Biochemist: The target is a polymerase nucleotidyl transferase domain-containing protein from Verrucomicrobiota, possibly just one domain of it.

Target sequence: MHRTHHNRRRPRANRRLPLRLWHPDVPGPLWNGTKRVRSKQISAYCRVVARESQPQRIILFGSYAAGSATPESDVDLIVVMPFQGSPTDQVVKIRGRAEAPFPMDLLVWKPGRMRRQDSFTRSVLREGKVMYEARHA

Starting binder: DEERERKRAALRRFRGFLDRQERRLRRGSSEEERARMAERLAHILEVQFPEVTKRVDFVGADVFAIIAQARAAVREALEALQ

Structure prediction before any mutation:
């Protein structure tokens, strides 16, 4: 039970559960194993990640990108961005800034990773959907 | 120790991922789906969990054998971080 109060100023409170009540280890009304995660929720989550972590690109892959997801499927995301240290530490940072309201597998790639020739990288680039891409500046 | 706790959290998430993928694949999966998951597991292990990778034999192993080995290696890694 969380009692933390941080007001995000919004007109009209929505009585449905806010994002902060969703935790990957605690099912909520939108994800409880009976229905697939909706694409609008995936898009909304990607916008939060884009705002909080400022990546170059976010790629949806796996069964949600292929249209074959079931209620038990993870949402599979790759966040492309520069970072220092281990990929595991960077994933922890991204997750800490943007809690996922559904089961999710999150990978992080440095930008150069997209040029690798291994079969996993090629399948992501072929079959994945770009959910966010930063403008070139 | 914050670094130790971050490693524990990442390993626990990976364990949950392994459990979910095994359940999904066992409900029904094609040989192609199982091969794709094996490739994905090799990628995750190589990039994010190199210590676990050393304890997983990919040669000739089907995806369920890979998952079982990865789960055992994760258990050992978590015990070492206790």

Structural biologist: All structures and effects on binding here come from prediction, not from laboratory measurement.

Biochemist: Is mutating the binder with R13Y and F49Y bad news for predicted binding?

Structural biologist: No, it's very good news, and this design becomes the incumbent. The starting binder has no reliable placement. Now Y13, in helix 1, lies against the target's W22, P24 and R95 and hydrogen-bonds to the backbone of M104 and L106, while Y49, in a loop, touches the target's T88. Tyrosine offers both a ring and a hydrogen-bonding group, though either mutation could be responsible.

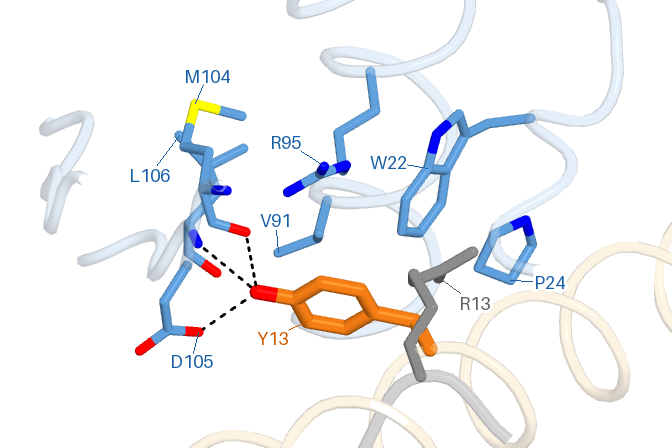
R13Y, with the old side chain gray, the new one orange, and target residues including W22, P24 and R95 blue. Each close-up shows one of several predicted models, with close polar atoms joined by dashes; the discussion ignores those that don't recur across predictions.

Biochemist: With R27E and H43Y, would it lose grip in the model?

Structural biologist: Yes, badly, and no dependable pose remains. R27 forms a salt bridge with the target's E72, which glutamate would repel. H43, in helix 2, contacts the target's W109, R113 and F120, where tyrosine may be too large.

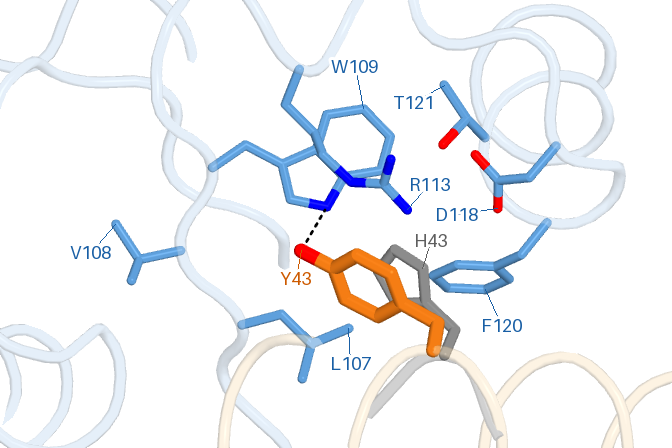
H43Y with the target's W109, R113 and F120.

Biochemist: Is Q48Y predicted to bind less well than the incumbent?

Structural biologist: Yes, far less well. Q48, in helix 2, rests on the target's L107 and hydrogen-bonds to the V108 backbone. A bulky ring probably can't reproduce that fit, and the pose becomes uncertain.

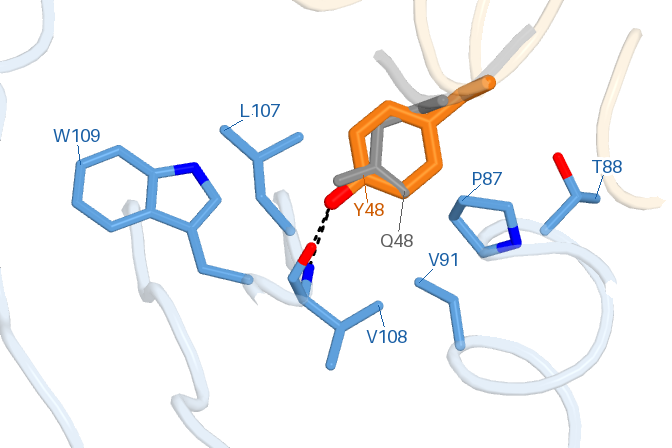
Q48Y with the target's L107 and V108.

Biochemist: Are E5Q and R20P bad news in the prediction?

Structural biologist: Yes, very bad, with no convincing complex. E5 lies against the target's L21, and R20 pairs with its D74. Proline removes that charge and may distort helix 1, but the two mutations aren't separated.

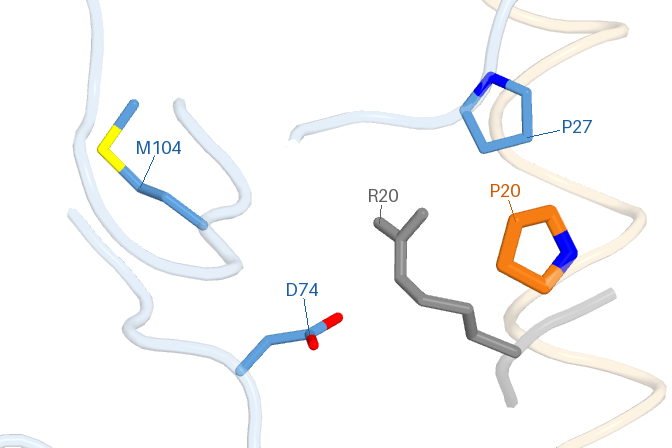
R20P with the target's P27, D74 and M104.

Biochemist: Would Y49Q loosen the modelled grip?

Structural biologist: Yes, greatly. The loop gives up the ring that touches the target's T88, and the binder no longer settles anywhere. That contact alone hardly explains so large a loss.

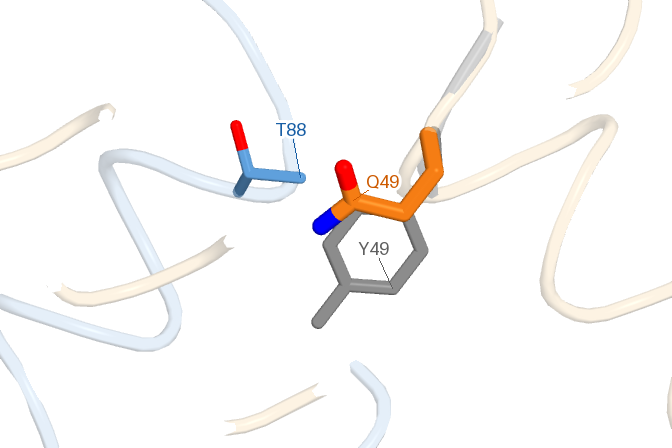
Y49Q laid onto the earlier design's pose, beside the target's T88.

Biochemist: Should we expect R15K with R40M to bind less well?

Structural biologist: Yes, less well. R40, in helix 2, lies against the target's F61 and F120 and forms salt bridges with D76 and D105. Methionine keeps the aromatic contacts but loses both bridges, a plausible cost. K15 gives up a glancing contact with the target's D25, and the binder's R6 leaves the target's V92.

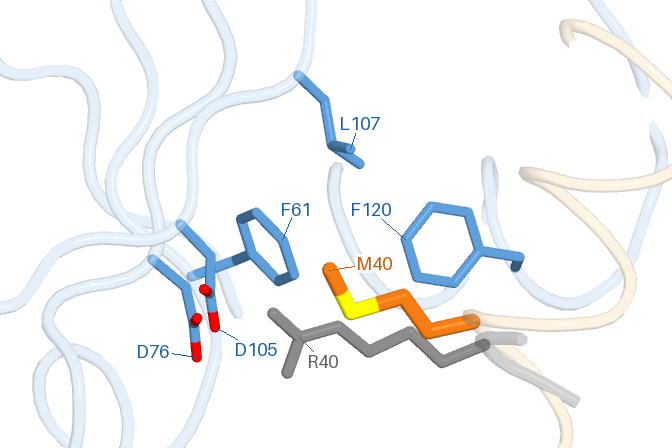
R40M with the target's F61, D76, D105 and F120.

Biochemist: Is R40V bad news for computed binding?

Structural biologist: Yes, very bad, and the placement is unreliable. Valine is short and nonpolar, so it probably reaches neither the target's phenylalanines nor its aspartates.

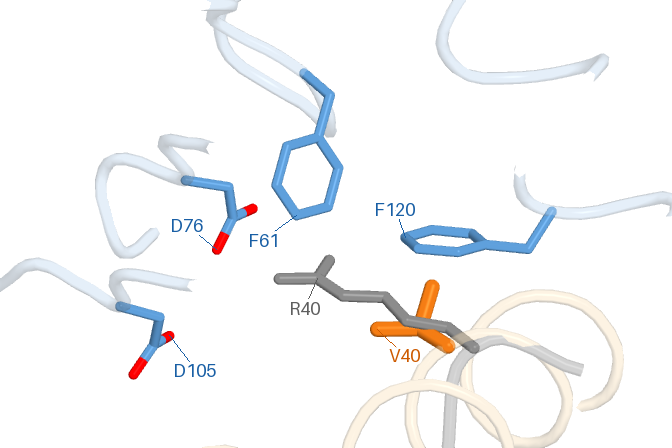
R40V with the target's F61, D76, D105 and F120.

Biochemist: Would F17I with Y49A lose grip in the prediction?

Structural biologist: Yes, it would loosen. F17, in helix 1, rests on the target's D105, which isoleucine only grazes, and A49 loses the target's T88. The binder's Y13 gains the target's V91 but drops its bond to M104, and R6 again leaves V92. Unlike Y49Q, this design keeps a pose, so tyrosine at 49 isn't essential for one.

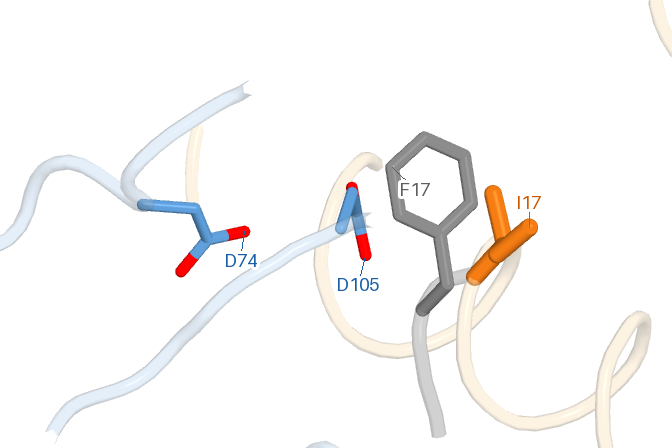
F17I with the target's D74 and D105.

Biochemist: Do Y13R, E39R and Q48E together bind less well in the model?

Structural biologist: Yes, far less well, with no trustworthy pose. They remove the Y13 ring, reverse the charge on E39, which hydrogen-bonds to the target's S119, and put an acid where Q48 meets the target's V108 backbone. Any of these could hurt.

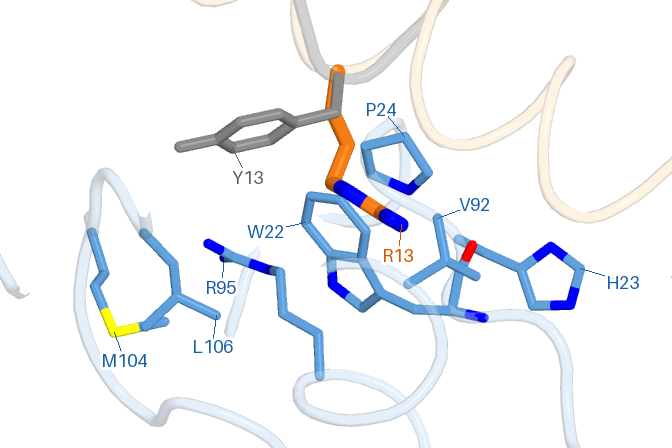
Y13R laid onto the earlier design's pose, with the target's W22, P24 and R95.

Biochemist: Are E39N and R40E predicted to be bad news?

Structural biologist: Yes, very bad, leaving the pose unresolved. Asparagine may fall short of the target's S119, and glutamate brings negative charge to where R40 pairs with the target's D76 and D105.

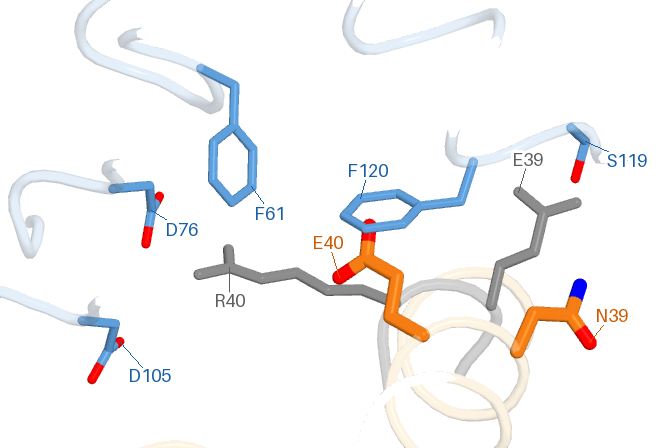
R40E and E39N with the target's D76, D105 and S119.

Biochemist: Would E2F with R27A weaken the computed grip?

Structural biologist: Yes, greatly. F2 reaches the target's R16, whereas E2 has no lasting contact. But A27 loses the salt bridge to the target's E72, and the binder's R6 loses its bridge to the target's D89. Those losses may outweigh the new packing.

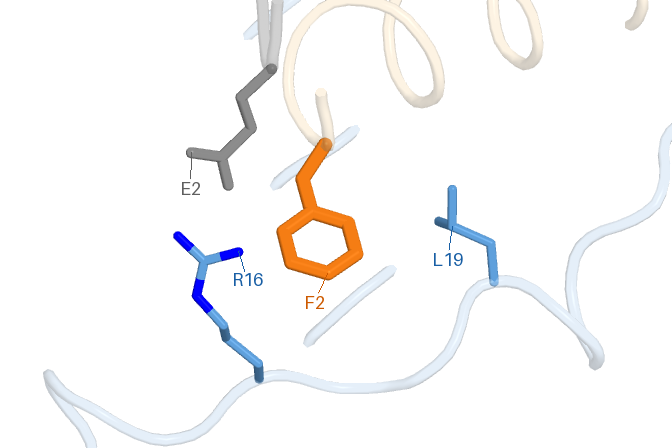
E2F with the target's R16 and L19.

Biochemist: Is R40D expected to bind less well?

Structural biologist: Yes, far less well, with no reliable placement. A short acid facing the target's D76 and D105 presumably trades attraction for repulsion, while offering little to F61 and F120.

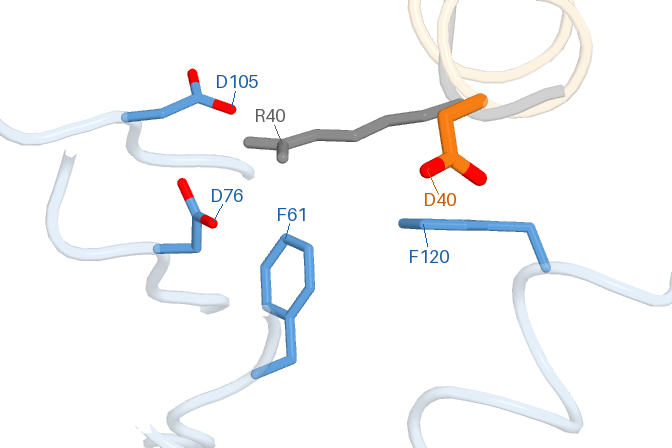
R40D laid onto the earlier design's pose, with the target's F61, D76, D105 and F120.

Biochemist: Are E2K, E5R and A10R bad news in the model?

Structural biologist: Yes, very bad, and the complex becomes uncertain. E2 has no regular partner, E5 touches the target's L21, and little A10 sits against its T88. Arginine may crowd that spot, though the start of helix 1 also becomes much more positive.

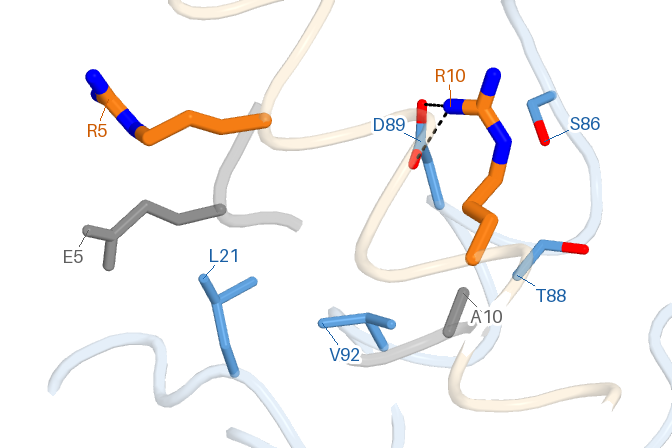
A10R and E5R with the target's L21, T88 and D89.

Biochemist: Would R20Q with Q48N lose predicted grip?

Structural biologist: Yes, a great deal, along with any dependable pose. Glutamine can't form R20's salt bridge with the target's D74, and asparagine may be too short to reach the target's V108 backbone.

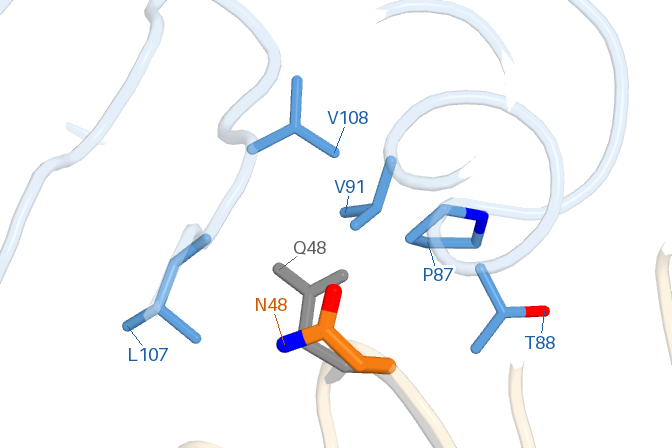
Q48N laid onto the earlier design's pose, with the target's L107 and V108.

Biochemist: Does F17V bind less well in the prediction?

Structural biologist: Yes, less well. Valine loses the ring's contact with the target's D105. Together with isoleucine's weak contact, that suggests the position needs phenylalanine's reach.

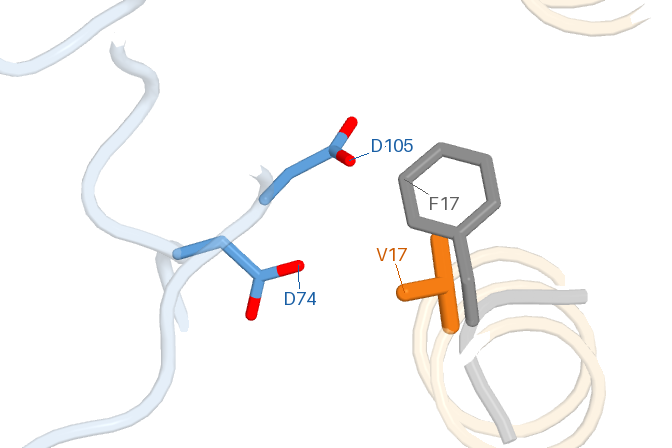
F17V with the target's D74 and D105.

Biochemist: Is R6M bad news for modelled binding?

Structural biologist: No, neither good nor bad, so the incumbent stays. R6 bridges to the target's D89 and leans on V92. Methionine lies against D89, V92 and K93, and the extra packing may offset the lost charge pair.

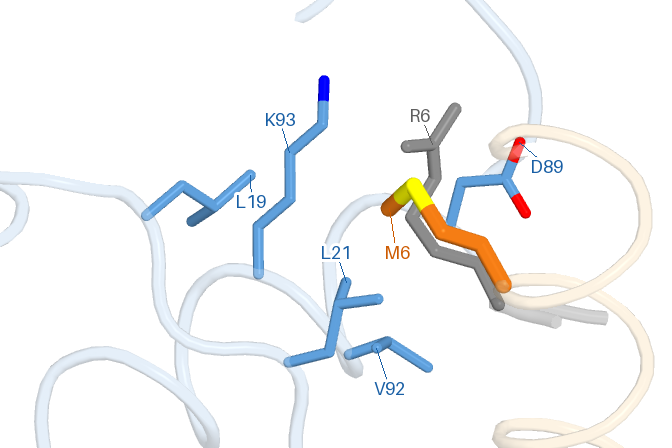
R6M with the target's D89, V92 and K93.

Biochemist: Would E3R, R40H and E79A loosen the predicted grip?

Structural biologist: No, it would tighten, and all three carry forward. E3 sits near the target's like-charged D89, so arginine probably relieves repulsion, though it scarcely touches D89. H40 gives up the salt bridges but keeps the target's F61 and F120 and hydrogen-bonds to D105. Position 79, in helix 4, has no lasting contact either way. The binder's F17 and R24 gain the target's D74 and E72 respectively, while its A10 and Q21 lose the target's T88 and D74. No single mutation can take the credit.

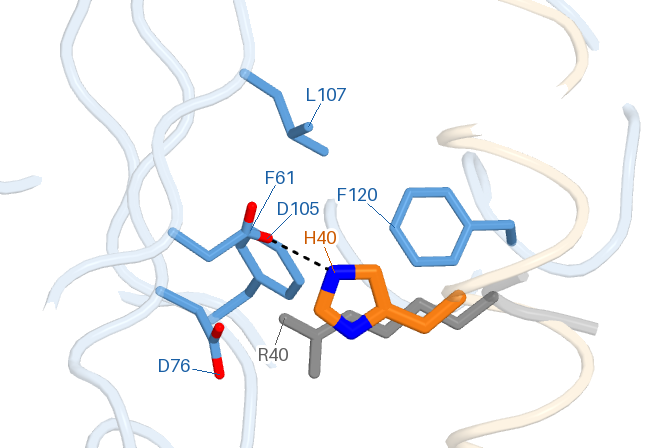
R40H with the target's F61, D76, D105 and F120.

Biochemist: Is A9I predicted to bind less well than this new incumbent?

Structural biologist: No, it binds better in the model and is kept. A9, in helix 1, touches the target's W22, whereas isoleucine packs against V92, plausibly a fuller hydrophobic fit. The binder's A10 and Q21 recover their contacts, while F17 leaves the target's D74.

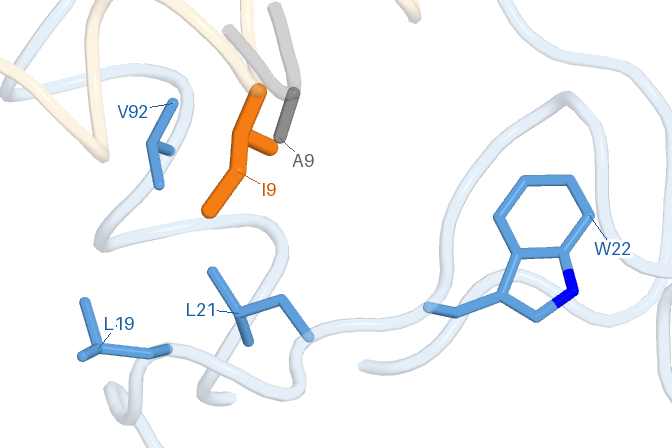
A9I with the target's W22 and V92.

Biochemist: Which design is best overall?

Structural biologist: That one, carrying E3R, A9I, R13Y, R40H, F49Y and E79A. It has a confident interface and is predicted to bind far better than the starting binder.

Final binder: DERRERKRIALRYFRGFLDRQERRLRRGSSEEERARMAEHLAHILEVQYPEVTKRVDFVGADVFAIIAQARAAVREALAALQ

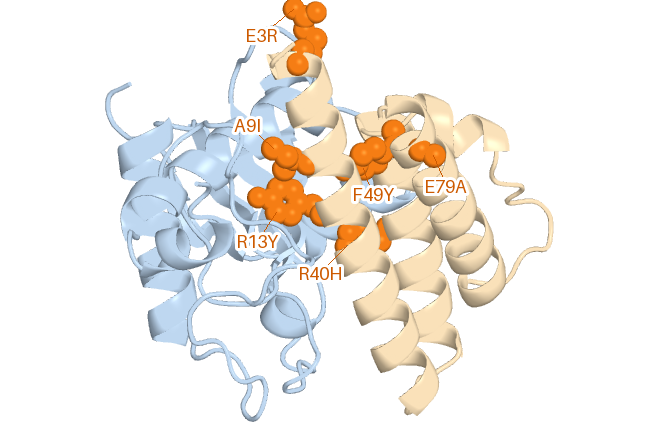
The final complex, with the target pale blue, the binder pale orange and the mutated side chains as orange spheres.

Biochemist: What does this target want from a binder?

Structural biologist: The predictions favor an interface carried by helices 1 and 2. Helix 1 offers Y13 to the target's W22, P24 and R95, I9 to its V92, a small A10 to its T88 and F17 to its D105. The binder's R6, R15, R20 and R27 pair with the target's D89, D25, D74 and E72, although methionine serves equally at 6.

In helix 2, position 40 seems to need a side chain that both packs against the target's F61 and F120 and makes a polar bond to D105, as histidine and arginine do. H43 meets the target's W109 and F120, I44 its L107, E39 its S119 and R36 its E127. Glutamine at 48 and tyrosine at 49 are worth keeping, though the final contacts don't fully explain why.

The predictions argue against acids facing the target's acidic residues, valine at 40, smaller side chains at 17 and tyrosine at 48. Proline at 20 and extra bulk at 10 or 43 also look risky, but those appear only alongside other mutations.